# Nanobody design against a DUF2247 family protein from Erwinia amylovora

The nanobody covers a patch of the target where several helices flank a loop rich in tyrosine, methionine and proline. The loop offers nonpolar surface and exposed backbone, while the helices add acidic and polar side chains. All structures and outcomes here are model predictions, so experiments might show different effects on binding.

Target sequence: MKEICSGFEKENDATIKNKWLFIVLSWLWNNRDYFEDPLNEVEIIYSDFNYPSEIEGFVKYMPPSDEYAPSAHTQTENINHLMDNWKEYLEKKSAIFKV

Starting nanobody: QVQLQESGGGLVQAGGSLRLSCAASGRTDDIRVMGWFRQAPGKEREFVAAINLRIGGPKYVDSVKGRFTISRDNSKNTVYLEMNSLKPEDTAVYYCGAVTEYGLGSSDAEGYDYWGQGTQVTVSS

In silico complex, binder last:
Amino acid sequence: MKEICSGFEKENDATIKNKWLFIVLSWLWNNRDYFEDPLNEVEIIYSDFNYPSEIEGFVKYMPPSDEYAPSAHTQTENINHLMDNWKEYLEKKSAIFKV
Amino acid sequence: QVQLQESGGGLVQAGGSLRLSCAASGRTDDIRVMGWFRQAPGKEREFVAAINLRIGGPKYVDSVKGRFTISRDNSKNTVYLEMNSLKPEDTAVYYCGAVTEYGLGSSDAEGYDYWGQGTQVTVSS
Repeated sequence: MKEICSGFEKENDATIKNKWLFIVLSWLWNNRDYFEDPLNEVEIIYSDFNYPSEIEGFVKYMPPSDEYAPSAHTQTENINHLMDNWKEYLEKKSAIFKV
Repeated sequence: QVQLQESGGGLVQAGGSLRLSCAASGRTDDIRVMGWFRQAPGKEREFVAAINLRIGGPKYVDSVKGRFTISRDNSKNTVYLEMNSLKPEDTAVYYCGAVTEYGLGSSDAEGYDYWGQGTQVTVSS
């Protein structure tokens, strides 16, 4: 019949990529103490996944989207802001993918 | 220390093209991002484009998207700004900058640790 179903239902490539992105970033977060600079690893993941805009809030050197002004803060505060954004991303995606 | 040297500026008619270069020398291993800013007379320095030297990922201000292209040649520690379809409002001194500290946004001029001397771009109508 007119059913266009070819006998399988697959998540599209973007959905699969986004799930793997979350898995890799979750693993890195949980193992971040093994890295000299885990934010350098986030940069590599960003490149490997073809620059996904949804994680740019915790990629070093990206323009802040949340009115945060790095020039008004210490280097430690700037790093902590990125780490907070990373954690927030993981919490948001964990809720989505577990549903 | 890092030294940055811009080149490629000049006078061009509207609709024309220029290619700016910025060569980095000195302790270049610590450079993470190189970017271009511009300053017209009486205005503050404005972000134009930036690129991460390790991973790529070029970024642009909206007014130049589709017209300007930033690229890198890591073997020469050099970034380029290819400027096409130039308009009189692109007239400015263009500065190359480098970021060696992390945790800062690449479009924020205060996050750049080193600057070049600038190169004049003048677009006549």

Residues are numbered sequentially along each chain, without an antibody numbering scheme. At the start, the binder's CDR1 and CDR3 gather around target Y61, while CDR2 meets target E43, Y46, S47, Y51, E56 and M62. Every edit is to the binder, and each mutant is built from and compared with the reference, the best design so far.

Mutant 1. D108G, in CDR3, performs on a par with the reference in silico and is not kept. The aspartate only grazes target S71, and glycine makes no lasting contact. Binder E101 gains a backbone hydrogen bond to target Y61, while binder Y102 loses touch with target K60 and I79. The acid seems to contribute little at this stage.

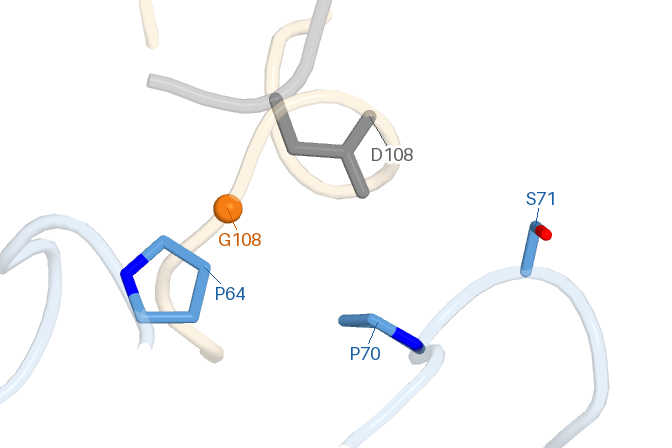
D108G near target P64, P70 and S71, with the old side chain in gray, the new one in orange and target residues in blue. The close-ups each come from a single predicted structure, whose polar contacts are dashed; the discussion ignores those that don't recur across predictions.

Mutant 2. R32K, in CDR1, makes no real difference in silico, so the reference stands. Both side chains rest against target Y61, and either long, positively charged residue appears able to cover the ring.

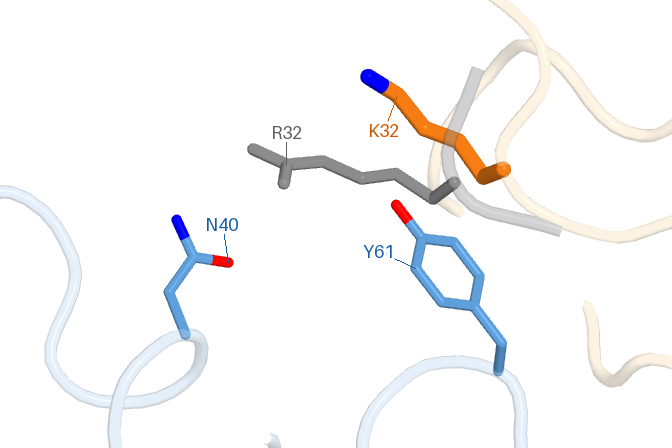
R32K with target N40 and Y61.

Mutant 3. Combining A50L in CDR2 with Y102R and G103S in CDR3 outperforms the reference in silico, and all three are carried forward. Leucine reaches target P63, where alanine had no steady contact. Arginine gives up the tyrosine's packing against target D37, K60, Y61 and I79 and merely brushes Q75. Position 103 trades light contact with target P70 and N78 for light contact with Y61. The new nonpolar contact with proline may help, but no edit can be credited alone.

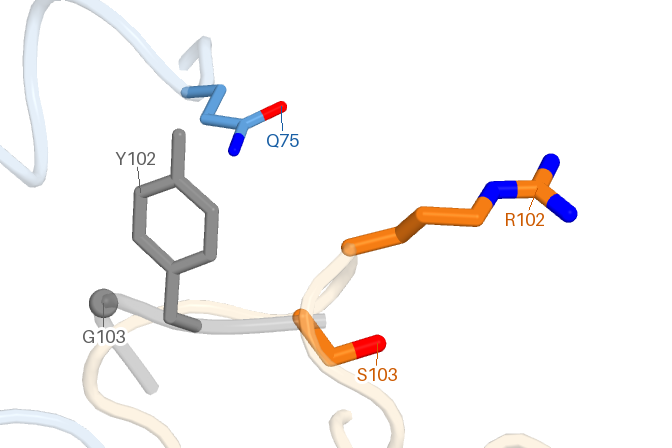
Y102R and G103S near target Q75, with the old binder laid onto the new pose.

Mutant 4. With G56Y in CDR2 and R102Y in CDR3, the design underperforms by a wide margin in silico and is discarded. G56 and R102 lightly touch target Y51 and Q75, respectively, but the mutant cannot be placed reliably. Since the starting design accommodates Y102, suspicion falls on replacing the small, flexible glycine, though this is unproven.

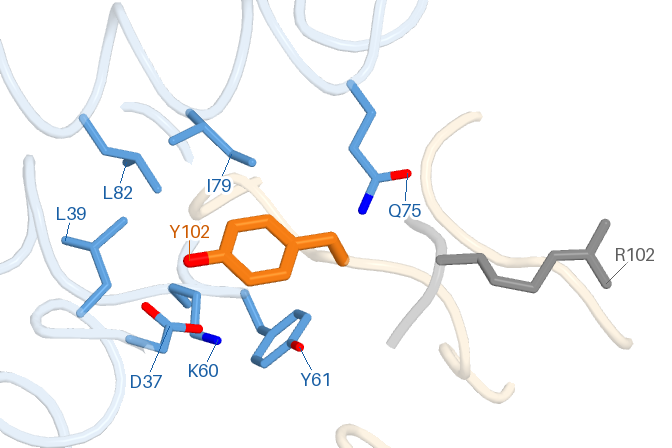
R102Y laid onto the reference pose, near target D37, K60, Y61, Q75 and I79.

Mutant 5. S107I, in CDR3, greatly outperforms the reference in silico and replaces it. Serine sits against target P63, whereas isoleucine lies against Y61 and forms a backbone-to-backbone hydrogen bond with M62. Binder framework residue F47 now covers target P63, and binder D108 bonds to the backbone of target S71, although binder I55 loses its packing against target S47. A branched hydrophobic side chain probably suits the aromatic ring and helps settle the two backbones together.

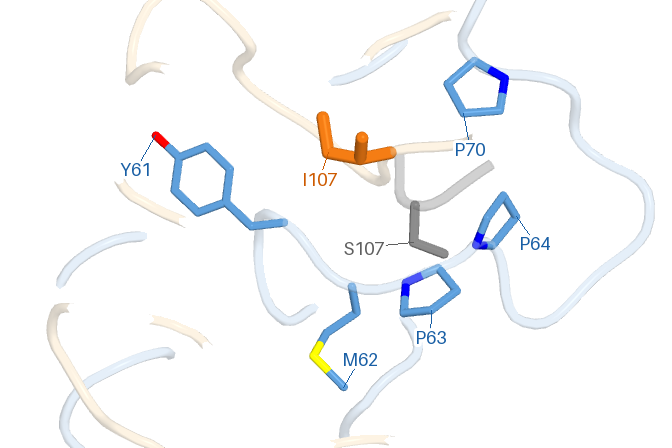
S107I beside target Y61, M62, P63, P64 and P70.

Mutant 6. The CDR3 pair S106R and I107A underperforms in silico and is dropped. Serine's packing against target P64 gives way to glancing arginine contacts with Y61 and P70. Alanine touches target Y61 and M62 but lacks the backbone bond. Binder D108 loses a hydrogen bond to target S71, while binder I55 regains target S47. Extra bulk at 106, reduced bulk at 107, or both could be responsible.

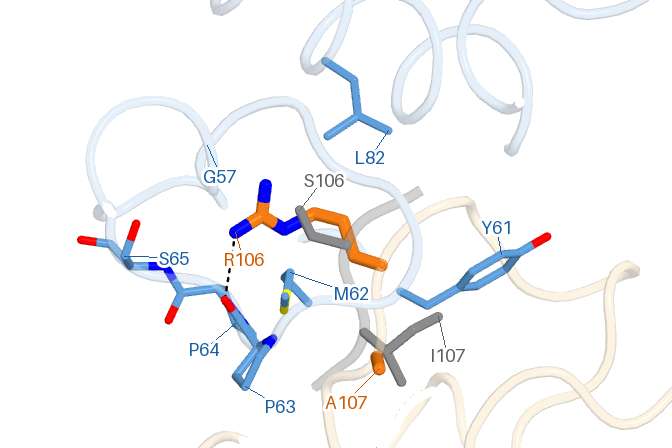
S106R and I107A along target Y61, M62, P63 and P64.

Mutant 7. L104S with I107L, both in CDR3, outperforms the reference in silico and takes its place. L104 only skims target K60 and I79, whereas the smaller serine nestles against Y61. L107 preserves the Y61 contact and the backbone bond to target M62. Binder L50 and D108 lose their packing against target P63 and P70, respectively. Shrinking position 104 may let the loop sit closer to the tyrosine.

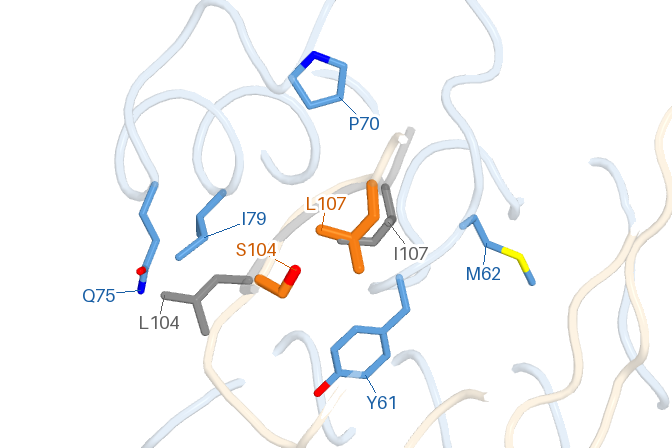
I107L and L104S near target Y61, M62, P70, Q75 and I79.

Mutant 8. Reversing one CDR3 edit, L107I, leaves performance level in silico, and leucine stays. Both isomers contact target Y61 and bond to the M62 backbone. Binder L50 shifts from target M62 to P63, binder D108 regains target P70, and binder R32 adds a hydrogen bond to target Y61. With the isomers interchangeable, the previous gain most likely comes from L104S.

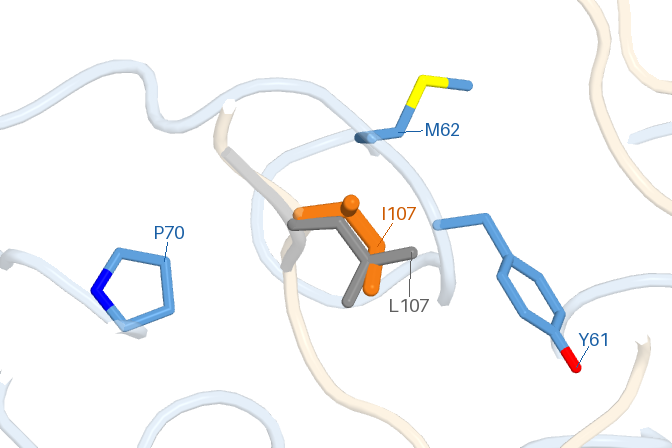
L107I beside target Y61, M62 and P70.

Mutant 9. I55M and G56E, neighbors in CDR2, together underperform severely in silico and are set aside. In the reference, I55 lies against target E43 and S47 and makes backbone hydrogen bonds to S47 and Y51, which G56 also grazes. The mutant has no dependable pose. Losing isoleucine's shape or adding an acid near an acidic helix could each be disruptive.

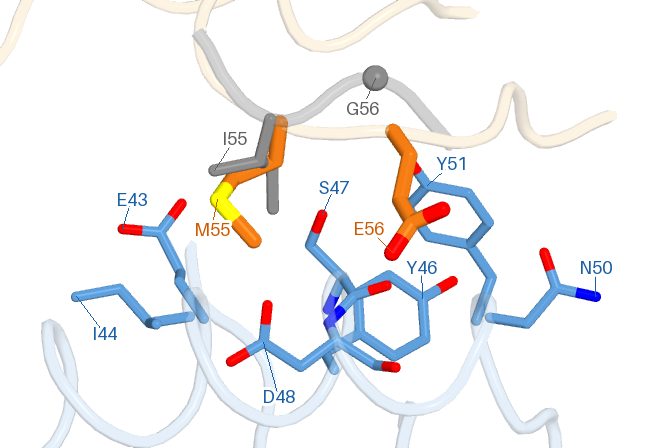
I55M and G56E laid onto the reference pose, near target E43, Y46, S47, D48 and Y51.

Mutant 10. The CDR2 edits G56V and K59L heavily underperform in silico, leaving the reference unchanged. K59 forms a salt bridge with target E56 and runs along M62 and P63, and leucine cannot supply that charge. Valine also stiffens the glycine position beside target Y51. No trustworthy pose emerges, and the two effects cannot be separated.

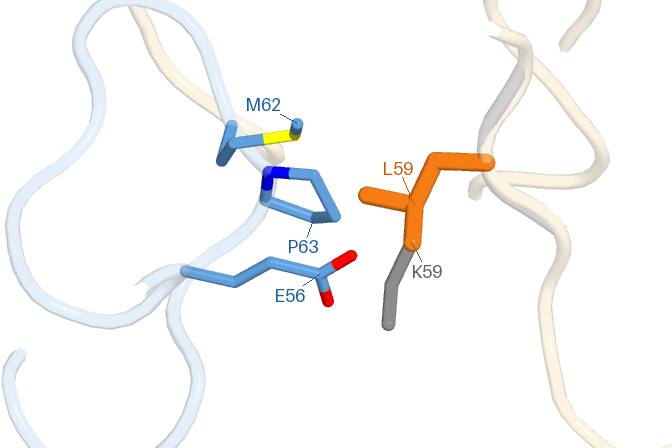
K59L laid onto the reference pose, with target E56, M62 and P63.

Mutant 11. V99M, in CDR3, substantially underperforms in silico and is not adopted. Methionine touches target Y61 as valine does, but binder S104 loses that ring and binder I55 loses its backbone bond to target S47. Binder L50 slides from target M62 to P63, and binder K59 adds packing against target E56. The longer side chain may nudge the surrounding loops out of position.

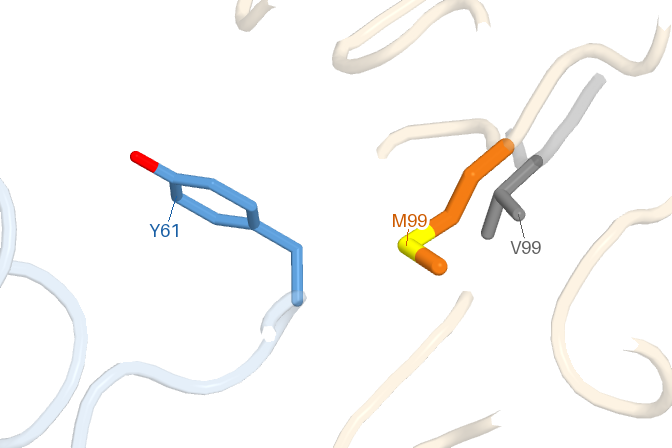
V99M against target Y61.

Mutant 12. Joining P58T in CDR2 to V99M and S106R in CDR3 also underperforms sharply in silico and is dropped. Threonine brushes target M62, where proline had no steady contact, and methionine now only grazes Y61. Arginine skims target P70 and N78, replacing serine's light contacts with M62, P63, P64, P70 and L82. Binder R102 and S104 lose their hold on target Y61, and binder L50 leaves target M62. V99M is costly alone, so the other edits' effects remain unclear.

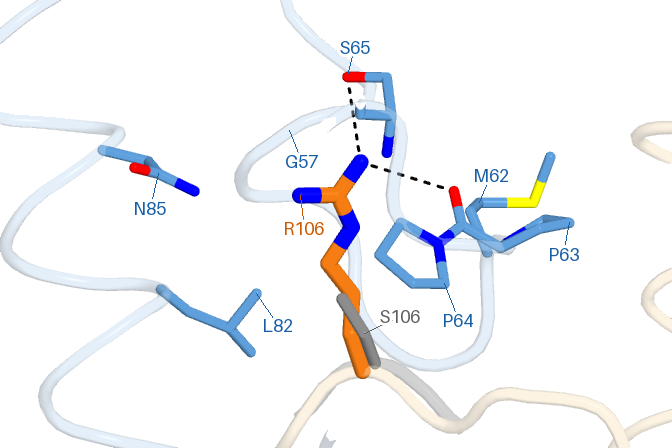
S106R among target M62, P63, P64 and L82.

Mutant 13. N52I in CDR2, with S106R and L107I in CDR3, underperforms by a long way in silico and is not kept. The binder adopts a different pose. Position 52 exchanges its hydrogen bond to target E43 for packing against Y51. Residue 107 leaves target Y61 and M62 for K60, N78 and L82, while R106 grazes K60 and Q75. L107I is neutral alone, which points toward the lost polar bond or the bulky arginine.

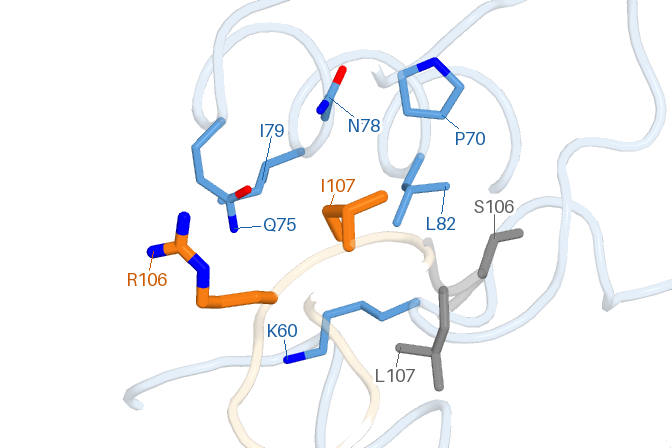
L107I and S106R near target K60, Q75, N78 and L82, with the old binder laid onto the new pose.

Mutant 14. On its own, I55M in CDR2 strongly underperforms in silico, and isoleucine is retained. No reliable pose remains to replace the contacts with target E43, S47 and Y51. Methionine is also hydrophobic, so isoleucine's compact, branched shape probably matters. This edit could account for mutant 9 without G56E.

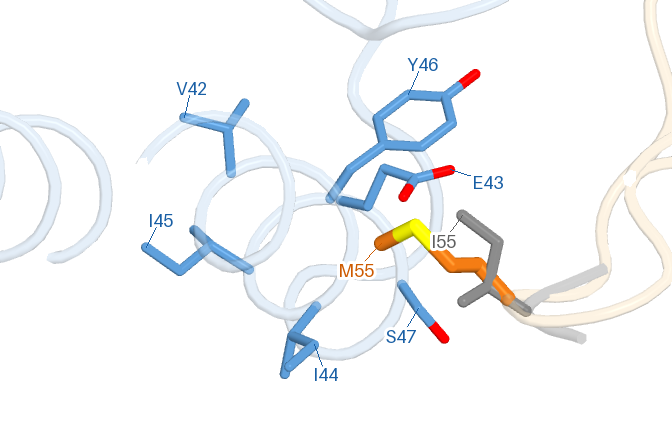
I55M laid onto the reference pose, beside target E43, Y46 and S47.

Mutant 15. L50E, in CDR2, drastically underperforms in silico and is discarded. Leucine rests on target M62, but the glutamate mutant cannot be positioned with confidence. Burying a charge against this nonpolar loop is a plausible cause.

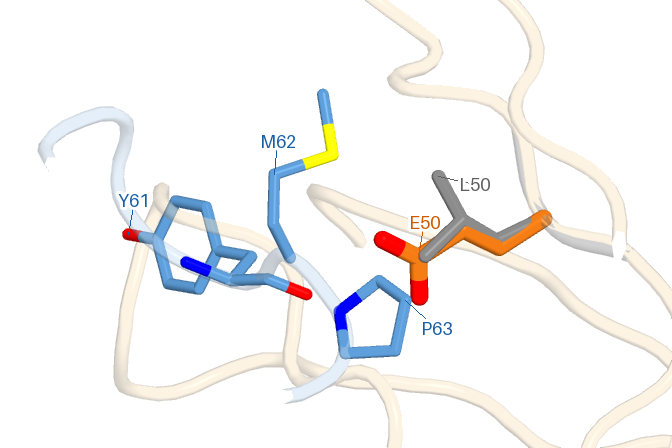
L50E laid onto the reference pose, with target Y61, M62 and P63.

Mutant 16. D108Y, in CDR3, underperforms badly in silico, so the reference holds. The aspartate now bonds to both the backbone and side chain of target S71, and the tyrosine mutant has no credible pose. Glycine is tolerated in mutant 1, before these bonds form, so the cause could be their loss or the ring's bulk.

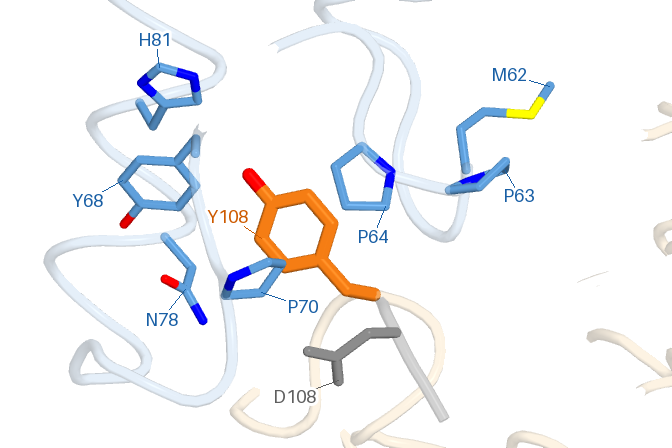
D108Y laid onto the reference pose, near target P64, Y68, P70 and N78.

The best design overall is mutant 7, carrying A50L, Y102R, G103S, L104S and S107L. It greatly outperforms the starting nanobody in silico, and its interface is predicted with confidence.

Final nanobody: QVQLQESGGGLVQAGGSLRLSCAASGRTDDIRVMGWFRQAPGKEREFVALINLRIGGPKYVDSVKGRFTISRDNSKNTVYLEMNSLKPEDTAVYYCGAVTERSSGSLDAEGYDYWGQGTQVTVSS

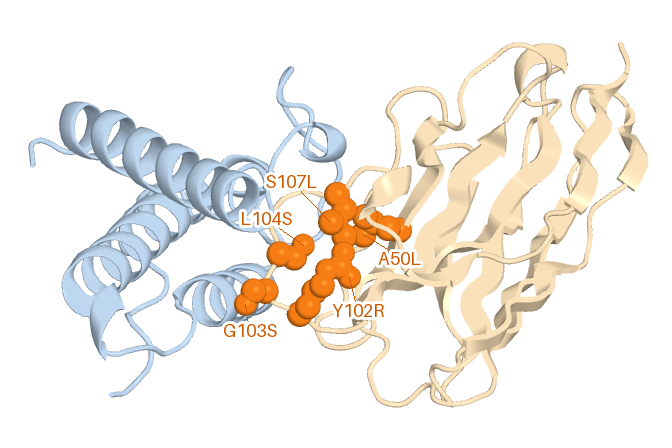
The final complex, with the target in pale blue, the binder in pale orange and the side chains that differ from the start as orange spheres.

The predictions favor a binder that surrounds target Y61 and follows the neighboring backbone. That means leucine or isoleucine at binder position 107, compact valine at 99, small serine at 104, and arginine or lysine at 32. Target M62 and P63 suit nonpolar partners such as binder L50 and F47.

Around this center, the predictions favor branched I55 against target E43 and S47, and D108 bonding to target S71. They also support keeping binder N52 for its hydrogen bond to target E43 and binder K59 for its salt bridge with target E56, though neither is changed alone. The edits to avoid are methionine at binder 55 or 99, glutamate at 50 and tyrosine at 108. Replacing binder G56 or placing arginine at 106 also looks risky, but that evidence comes only from combined edits.